Mutants of a minibinder against archaeal FAD synthase

The target was an archaeal FAD synthase, with this sequence: MRKVMVFGTFDILHAGHLKFLEEAKKLGGKDAKLIAVIARDSTVQKVRGRPPIFSEEDRRKLIEGLKPVDEAILGYEGGDMLKIVEEKKPDVIVLGYDQRKDMDQFIDELRSRGINAEVYRLPKYGELNSSSIIVKKIVEMANKWGISGRELERRERSGR

The starting binder had this sequence: MKKLDFNDPEDSNEEILSFAFYTLLAPDPNDPEMIKKRKKAVKFLRKRGYLKPNFEKILKSLQ

Folding the sequences together gives this model.
């Protein structure tokens, strides 16, 4: 059973998050376990200058509720990715398109700590991949339909 | 007006899925209409195999 590890803030969930998690798990093979590491509120505040919209525990719970995710855990304060990798000892690490841009340096850091995990990078999935884009699009859809959920209901019952 | 189709990339299948997730997370847990909308969004996502069985309990536990 291979352990796959991914990292992210995962603030406002969107289809791109789900696709990323599914594809990351596949890289571990048929019996893989997917561990998602959720960025702490303090880490996000430090990096972005603002807290995320959802608390770290809510983000953790929501991600753990998605079918591909076997475990969701909180990262360390200060964002030390390598510390949690050393503790959990994943077989596979999967990076998002914008994480650890110097992948050779990241791999060197892993090897210098005796970590032999395979490392992959997945592409950017979808067009709705930031909180501001998602909020803008949701407002447009709500205004266009006049309700937040009735169009989903129509789609479920009938195609036309 | 264009029909929404979850298998149609041009119909922004991504949009509909993301809108369902947003509906789950929208505030106002005491509004009966929002409770109804959240149940429909859960059913929509579960029908497609995206959610674990305990997801509704997770929603109730959010702050």
């Amino acid at each position: 059973m291979r352990k796959v590890m991914v990292f992210g803030t995962f603030d406002i969930l969107h289809a791109g998050h789900l696709k990323f998690l599914e594809e990351a798990k596949k890289l571990g093979g048929k019996d893989a376990k997917l561990i998602a590491v959720i960025a702490r509120d303090s880490t996000v505040q430090k990096v972005r200058g603002r807290p995320p919209i959802f608390s770290e525990e809510d983000r953790r719970k929501l991600i753990e509720g998605l079918k591909p995710v076997d475990e969701a855990i909180l990262g360390y304060e200060g964002g030390d990715m390598l510390k949690i990798v050393e503790e959990k000892k994943p077989d596979v690490i999967v990076l998002g398109y914008d994480q650890r841009k110097d992948m050779d340096q990241f791999i060197d850091e892993l090897r210098s700590r005796g970590i032999n995990a395979e490392v992959y990078r997945l592409p950017k999935y979808g067009e709705l991949n930031s909180s501001s884009i998602i909020v803008k699009k949701i407002v447009e859809m709500a205004n266009k339909w006049g309700i937040s959920g009735r169009e989903l209901e129509r789609r479920e019952r009938s195609g036309r | 007006m264009k029909k929404l189709d979850f298998n149609d990339p041009e119909d922004s299948n991504e949009e509909i899925l993301s809108f369902a997730f947003y509906t789950l997370l929208a505030p106002d847990p005491n509004d009966p209409e929002m409770i109804k909308k959240r149940k429909k969004a859960v059913k929509f996502l579960r029908k497609r195999g995206y959610l674990k069985p305990n997801f509704e309990k997770i929603l109730k536990s959010l702050q």

All structures and outcomes here were computed, and none was measured.

The first mutant carried p.Phe6Tyr, at a binder loop residue with no stable contact to the target. The mutation was predicted to be detrimental to binding. Tyr6 found no partner either, so its contacts did not explain the loss. The starting design remained the current lead.

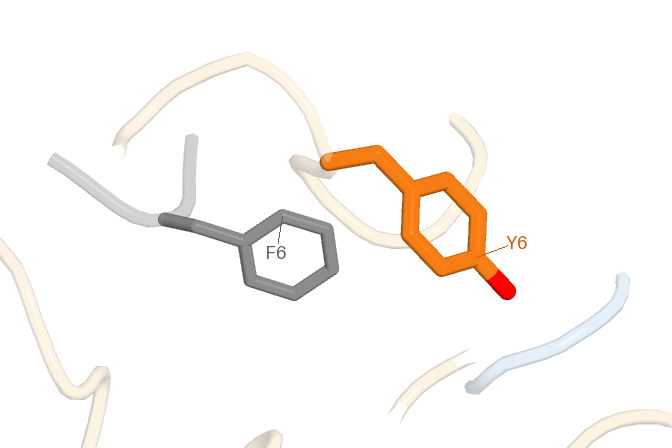
Binder p.Phe6Tyr, with the old binder overlaid on the new pose, the old side chain gray and the new one orange; target residues, blue in the close-ups, are too distant to appear. Only one of the repeated predictions is pictured each time, with dashes for its possible hydrogen bonds; the text counts only contacts that most of the models share.

In helix 1, p.Glu15Phe replaced a glutamate that lay against target Leu128 and Met141 and formed a salt bridge with Lys137. Predicted affinity held steady, and the mutation was not kept. In a shifted pose, Phe15 met target Lys137, Ile138 and Met141, so nonpolar packing may have offset the lost charge pair.

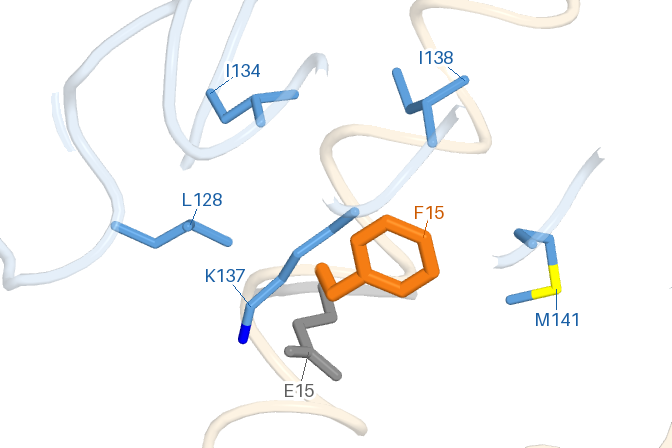
Binder p.Glu15Phe beside target Leu128, Lys137, Ile138 and Met141.

The next mutant combined p.Phe19Leu, p.Leu25Lys and p.Ile58Lys. In helix 1, Phe19 had contacted target Ile138, Met141, Trp145 and Ser148, and Leu25 had covered target Phe54 and Leu62; Ile58 in helix 3 had met target Lys61 and Leu62. In modelled binding, the advantage went to the current lead. The pose moved, leaving Leu19 only grazing target Leu13. Lys25 retained target Phe54, and Lys58 formed a salt bridge with target Glu64, which probably could not repay the lost hydrophobic packing.

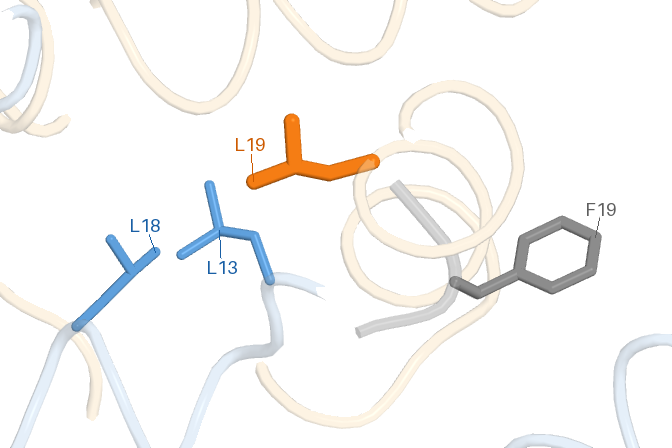
Binder p.Phe19Leu near target Leu13 and Leu18, with the old binder overlaid on the new pose.

Another combined p.Glu14His, p.Leu25Ala and p.Phe44Arg. Glu14 in helix 1 had hydrogen-bonded to the backbone of target Glu127 and Leu128, Leu25 had covered target Phe54 and Leu62, and Phe44 in helix 2 had touched target Leu152. Against the current lead, this mutant lost on predicted affinity. The binder shifted: His14 met target Ala15, Ala25 kept target Phe54 but not Leu62, and Arg44 had no lasting partner. Reduced nonpolar contact was a plausible cause, though no mutation was isolated.

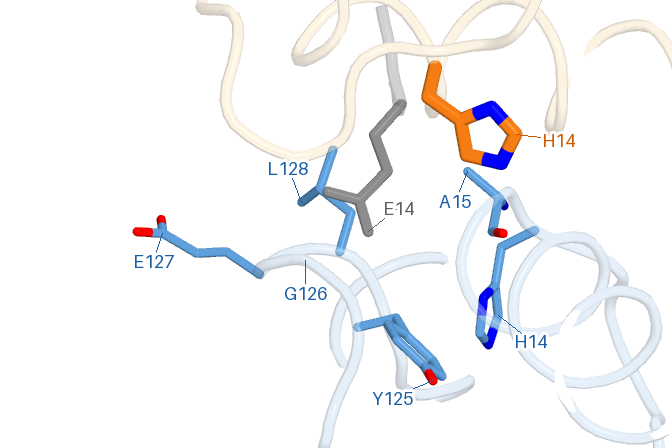
Binder p.Glu14His with target Ala15, Gly126, Glu127 and Leu128.

In helix 1, p.Ser18Ala changed a serine that hydrogen-bonded to the backbone of target Ala15. Its computed affinity came out ahead, and it became the current lead. Ala18 rested against target His14, and the pose shifted to bring the binder's N-terminal loop onto target Trp145. Alanine favors helices and has no hydroxyl to bury, which may have suited this close approach.

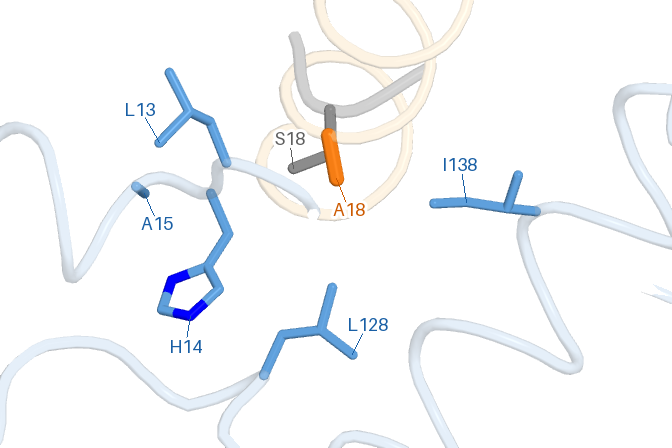
Binder p.Ser18Ala beside target Leu13, His14 and Ala15.

In the N-terminal loop, p.Asp11Tyr replaced an aspartate that now formed salt bridges with target Lys137 and Lys144 and touched Met141. Applied to this binder, it was predicted to benefit binding, and it was carried forward. Tyr11 hydrogen-bonded to target Glu140 and lay across Met141, Lys144 and Trp145. A ring covering this partly nonpolar helix face was probably worth more than salt bridges competing with water.

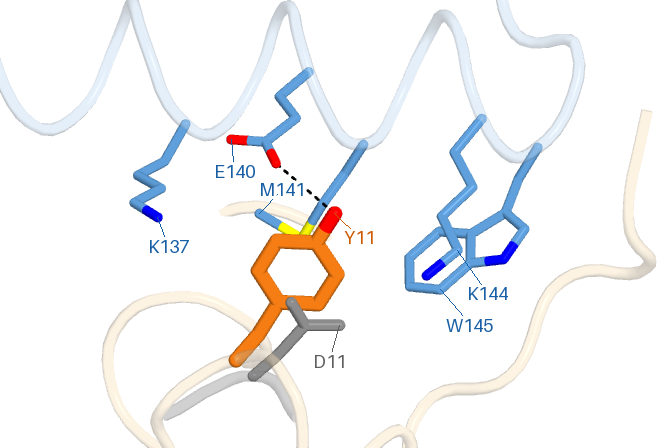
Binder p.Asp11Tyr with target Lys137, Glu140, Met141, Lys144 and Trp145.

The mutations p.Leu4Phe, p.Ala18Gln and p.Leu51Gln came together. Loop residue Leu4 had contacted target Trp145, Ala18 had met target His14 and Ile134, and Leu51, in the loop after helix 2, had brushed target Gly65, Leu66 and Lys67. Predicted affinity declined sharply. The complex could not be modelled reliably, leaving no new contacts to interpret and no way to divide the blame.

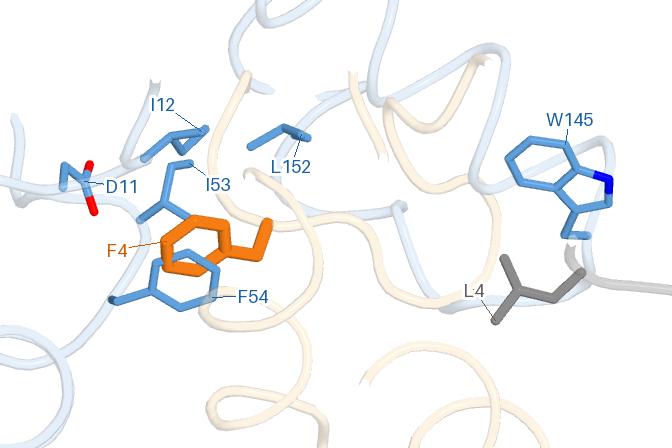
Binder p.Leu4Phe overlaid on the earlier design's pose, with target residues including Phe54, Trp145 and Leu152.

The mutation p.Lys52Leu changed a loop lysine that hydrogen-bonded to the backbone of target Glu64 and Val69, while its own backbone bonded to target Gly65. In predicted binding, the advantage went to the current lead by a wide margin. No dependable bound arrangement emerged. Lysine's ammonium group likely satisfied exposed carbonyls near the end of the target helix, something a leucine side chain cannot do.

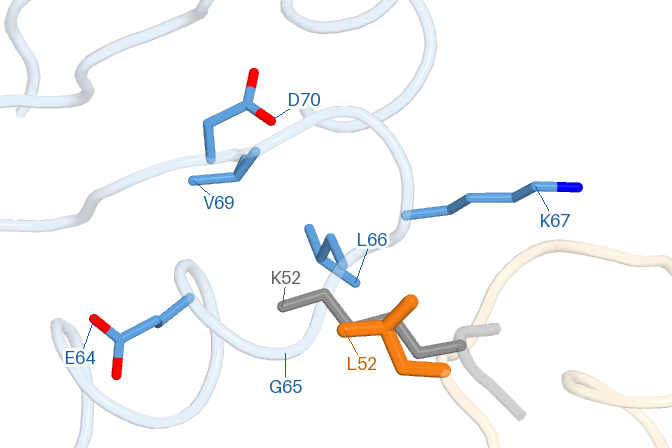
Binder p.Lys52Leu beside target Glu64, Gly65, Leu66 and Val69.

Next came p.Leu17Ile, p.Pro27Gly and p.Leu62Asp. Leu17 in helix 1 had contacted target Ala15 and Leu18; in the binder's loops, Pro27 had grazed target Ser148 and Leu62 had leaned on target Lys61. The mutant won on predicted affinity, and all three mutations entered the current lead. Ile17 kept only target Ala15, Gly27 and Asp62 lightly touched the same partners as before, and binder Ile58 gained target Gly65. Aspartate may have suited the nearby lysine, but these small changes did not clearly explain the gain.

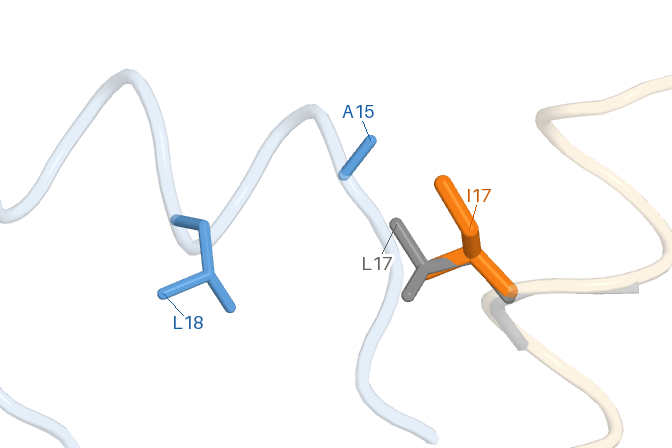
Binder p.Leu17Ile with target Ala15 and Leu18.

The loop mutation p.Glu10Phe removed a glutamate that paired with target Lys144 but also sat near the like-charged Glu140. It was predicted to be neutral for binding and was not adopted. Phe10 only skimmed target Glu140. Losing an attraction and a repulsion together may have left the balance unchanged.

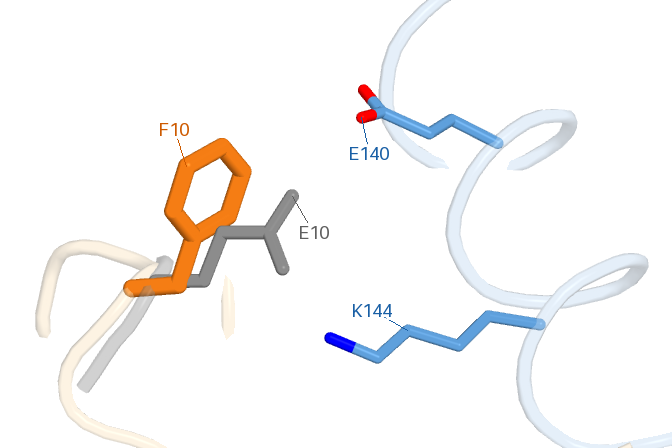
Binder p.Glu10Phe near target Glu140 and Lys144.

In helix 1, p.Phe21Trp enlarged a ring seated among target Leu13, Leu18, Leu62 and Leu66. For this mutant, modelled affinity declined. Trp21 reached the same leucines, but binder Ile17 lost target Ala15 and binder Leu25 lost target Leu62. The larger indole probably propped its neighbors away from the surface.

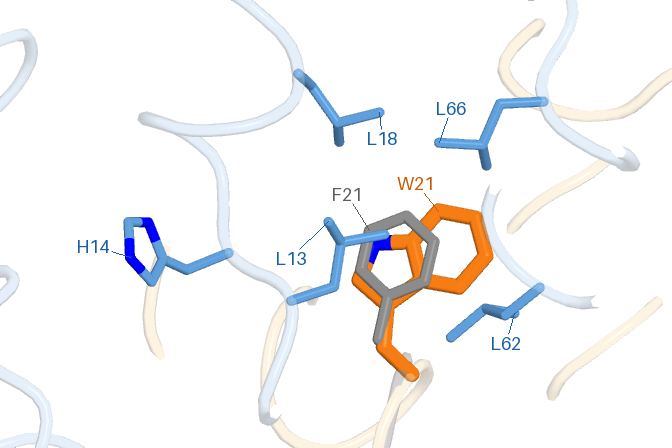
Binder p.Phe21Trp among target Leu13, Leu18, Leu62 and Leu66.

A further mutant joined p.Phe21Trp to p.Leu51Ala and p.Gln63Tyr. Phe21 had occupied the target's leucine cluster, Leu51 had brushed target Gly65 to Lys67, and the terminal Gln63 had marginal contact with target Glu57 and Arg60. Predicted binding gave a large advantage to the current lead. The mutant had no reliable placement on the target. Since p.Phe21Trp alone had cost less, one or both added mutations probably contributed.

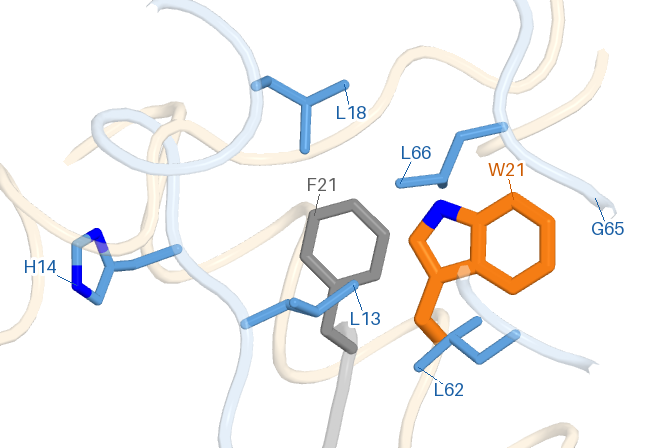
Binder p.Phe21Trp in the triple mutant, overlaid on the earlier design's pose, with target Leu13, Leu18, Leu62 and Leu66.

The mutation p.Glu14Met replaced the glutamate that lay along target Gly126 to Leu128 and bonded to that loop's backbone. It tied with the current lead on computed affinity and was not retained. Met14 contacted target Ala15, Gly126 and Leu128, suggesting that nonpolar contact could stand in for the hydrogen bonds.

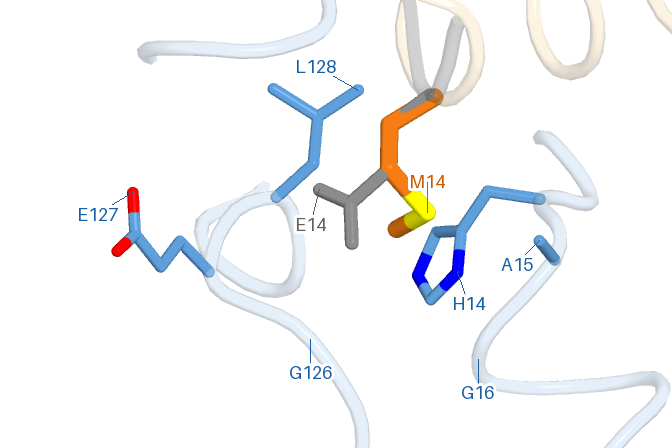
Binder p.Glu14Met beside target Ala15, Gly126, Glu127 and Leu128.

The mutations p.Glu10Arg, p.Glu15Arg and p.Lys37Leu were tried together. Glu10 had paired with target Lys144, and Glu15 had touched target Lys137. Lys37 in helix 2 had bonded to the backbone of target Trp145 and Gly146 and contacted Ile147. Set against the current lead, predicted affinity came out behind. Arg10 had no persistent contact, Arg15 put positive charge beside target Lys137, and Leu37 kept only target Ile147. Charge repulsion and lost polar bonds were both plausible causes.

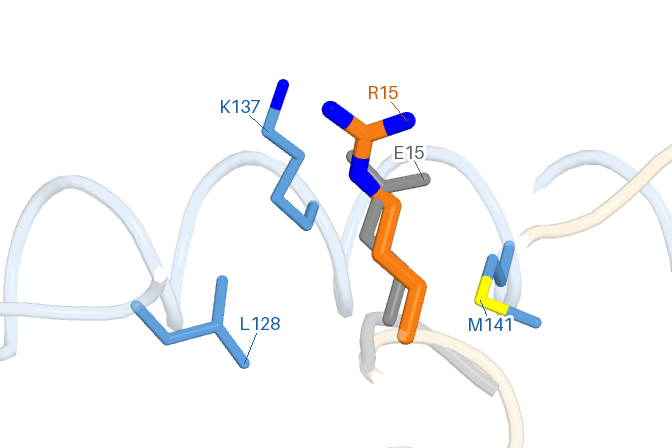
Binder p.Glu15Arg with target Leu128, Lys137 and Met141.

With p.Glu14Trp, a large aromatic replaced the glutamate bonded to the backbone of target Glu127 and Leu128. The mutation was predicted to be neutral for binding, and the current lead stood. Trp14 spread over target His14, Ala15, Leu128 and Ile134. As with methionine, new packing apparently made up for the lost bonds without surpassing them.

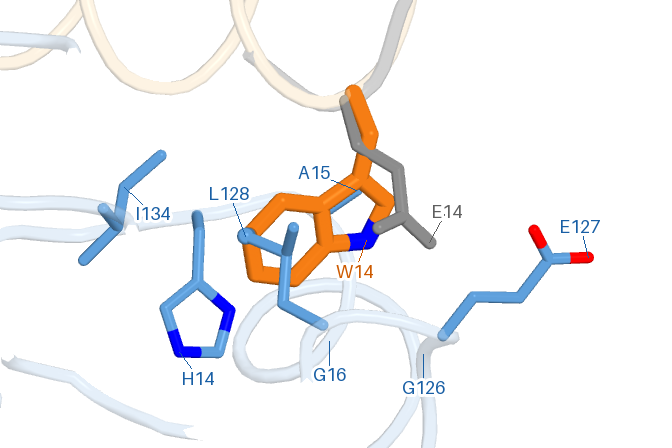
Binder p.Glu14Trp with target His14, Ala15, Leu128 and Ile134.

The mutation p.Ala18Ile enlarged the residue facing target His14 and Ile134. Expected affinity held steady, so alanine stayed. Ile18 kept both contacts and added target Ile138, while binder Glu14 lost target Gly126. Nonpolar character therefore seemed to matter more here than small size.

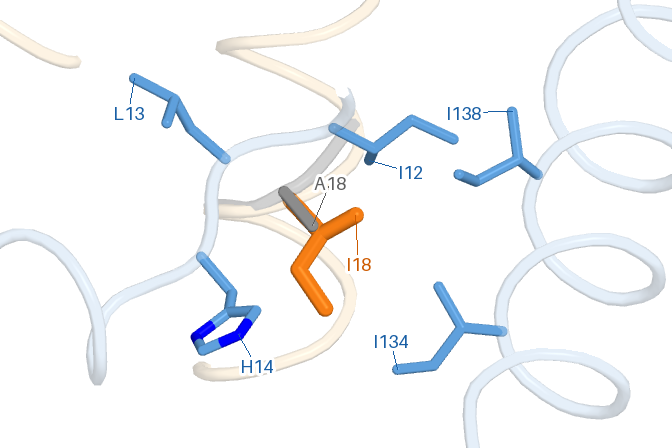
Binder p.Ala18Ile beside target His14, Ile134 and Ile138.

Three loop mutations, p.Lys2Met, p.Asp8Met and p.Leu51Glu, were combined. Lys2 had lain against the like-charged target Lys144, Asp8 had paired with that lysine and touched target Trp145, and Leu51 had skirted target Gly65 to Lys67. In modelled binding, the advantage went heavily to the current lead. No trustworthy complex was obtained, as with the other mutants that replaced Leu51. That leucine might support the loop presenting binder Tyr50 and Lys52, although it was never changed alone.

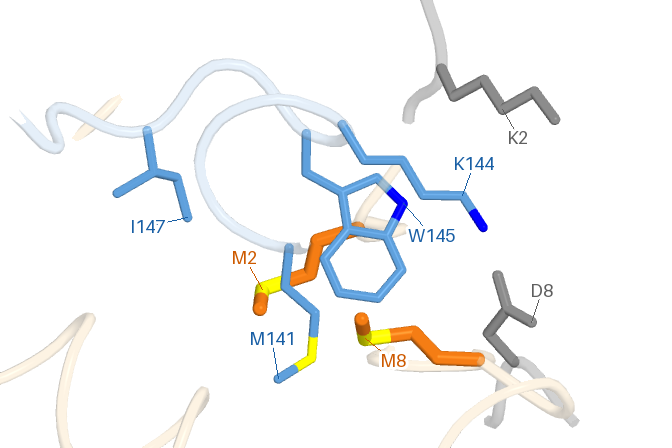
Binder p.Lys2Met and p.Asp8Met overlaid on the earlier design's pose, with target Met141, Lys144, Trp145 and Ile147.

Another mutant carried p.Lys2Asn, p.Glu14Asp and p.Phe21Tyr. Lys2 had adjoined target Lys144, Glu14 had bonded to target Glu127 and Leu128, and Phe21 had sat in the target's leucine cluster. It lost to the current lead on predicted affinity. Asn2 made a backbone hydrogen bond with target Lys144, but Asp14 lost its bonds to the target loop and Tyr21 lost target Leu18. Aspartate may have been too short, and a hydroxyl may have been unwelcome among leucines; the effects could not be separated.

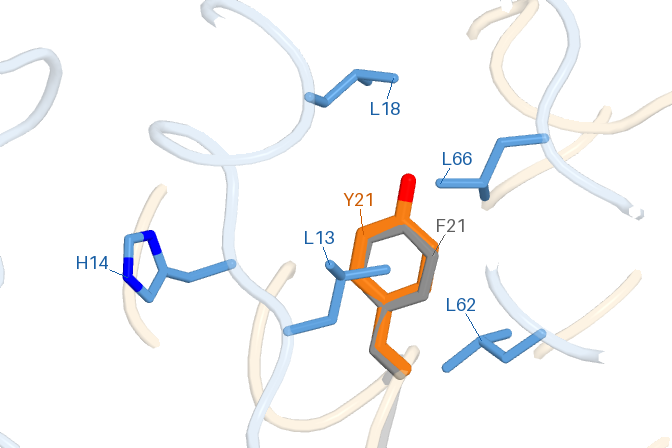
Binder p.Phe21Tyr among target Leu13, Leu18, Leu62 and Leu66.

The best design overall carried p.Asp11Tyr, p.Leu17Ile, p.Ser18Ala, p.Pro27Gly and p.Leu62Asp, and was predicted to bind far better than the start. Its sequence was: MKKLDFNDPEYSNEEIIAFAFYTLLAGDPNDPEMIKKRKKAVKFLRKRGYLKPNFEKILKSDQ

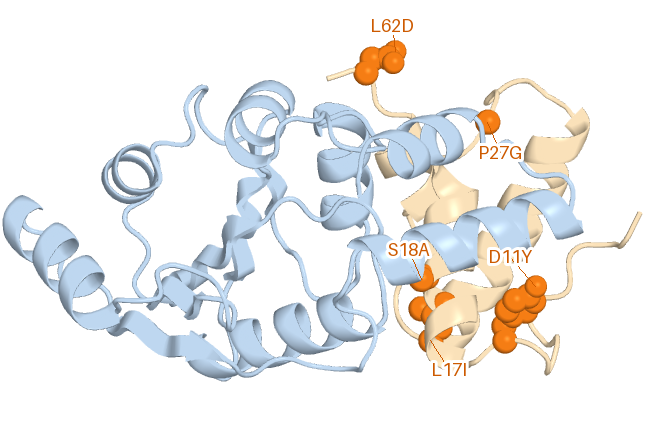
The final complex, with the target pale blue, the binder pale orange and side chains that differ from the start as orange spheres.

The predictions favored a largely nonpolar face on binder helix 1. Phe21 fitted the target's leucine cluster, where tryptophan did worse. Phe19 covered target Ile138, Met141 and Trp145, and Leu25 covered target Phe54 and Leu62; combinations that shrank or charged these binder residues fell behind. Binder Tyr22, never varied, spanned target Phe54, Ile138 and Leu152. Position 18 favored alanine over serine and accepted isoleucine, while loop position 11 favored tyrosine over aspartate against target Met141 and Trp145. Binder Ile17, Gly27 and Asp62 were supported only as a set.

Among polar contacts, the predictions most clearly favored keeping binder Lys52 against the backbone of target Glu64 and Val69 and, less certainly, preserving Leu51 beside it. Position 14 accepted glutamate, methionine or tryptophan, all long enough to lie against target Leu128, whereas histidine and aspartate appeared only in losing combinations. With the same caution about combined mutations, the predictions argued against giving up the backbone bonds made by binder Lys37 or adding positive charge near target Lys137 and Lys144.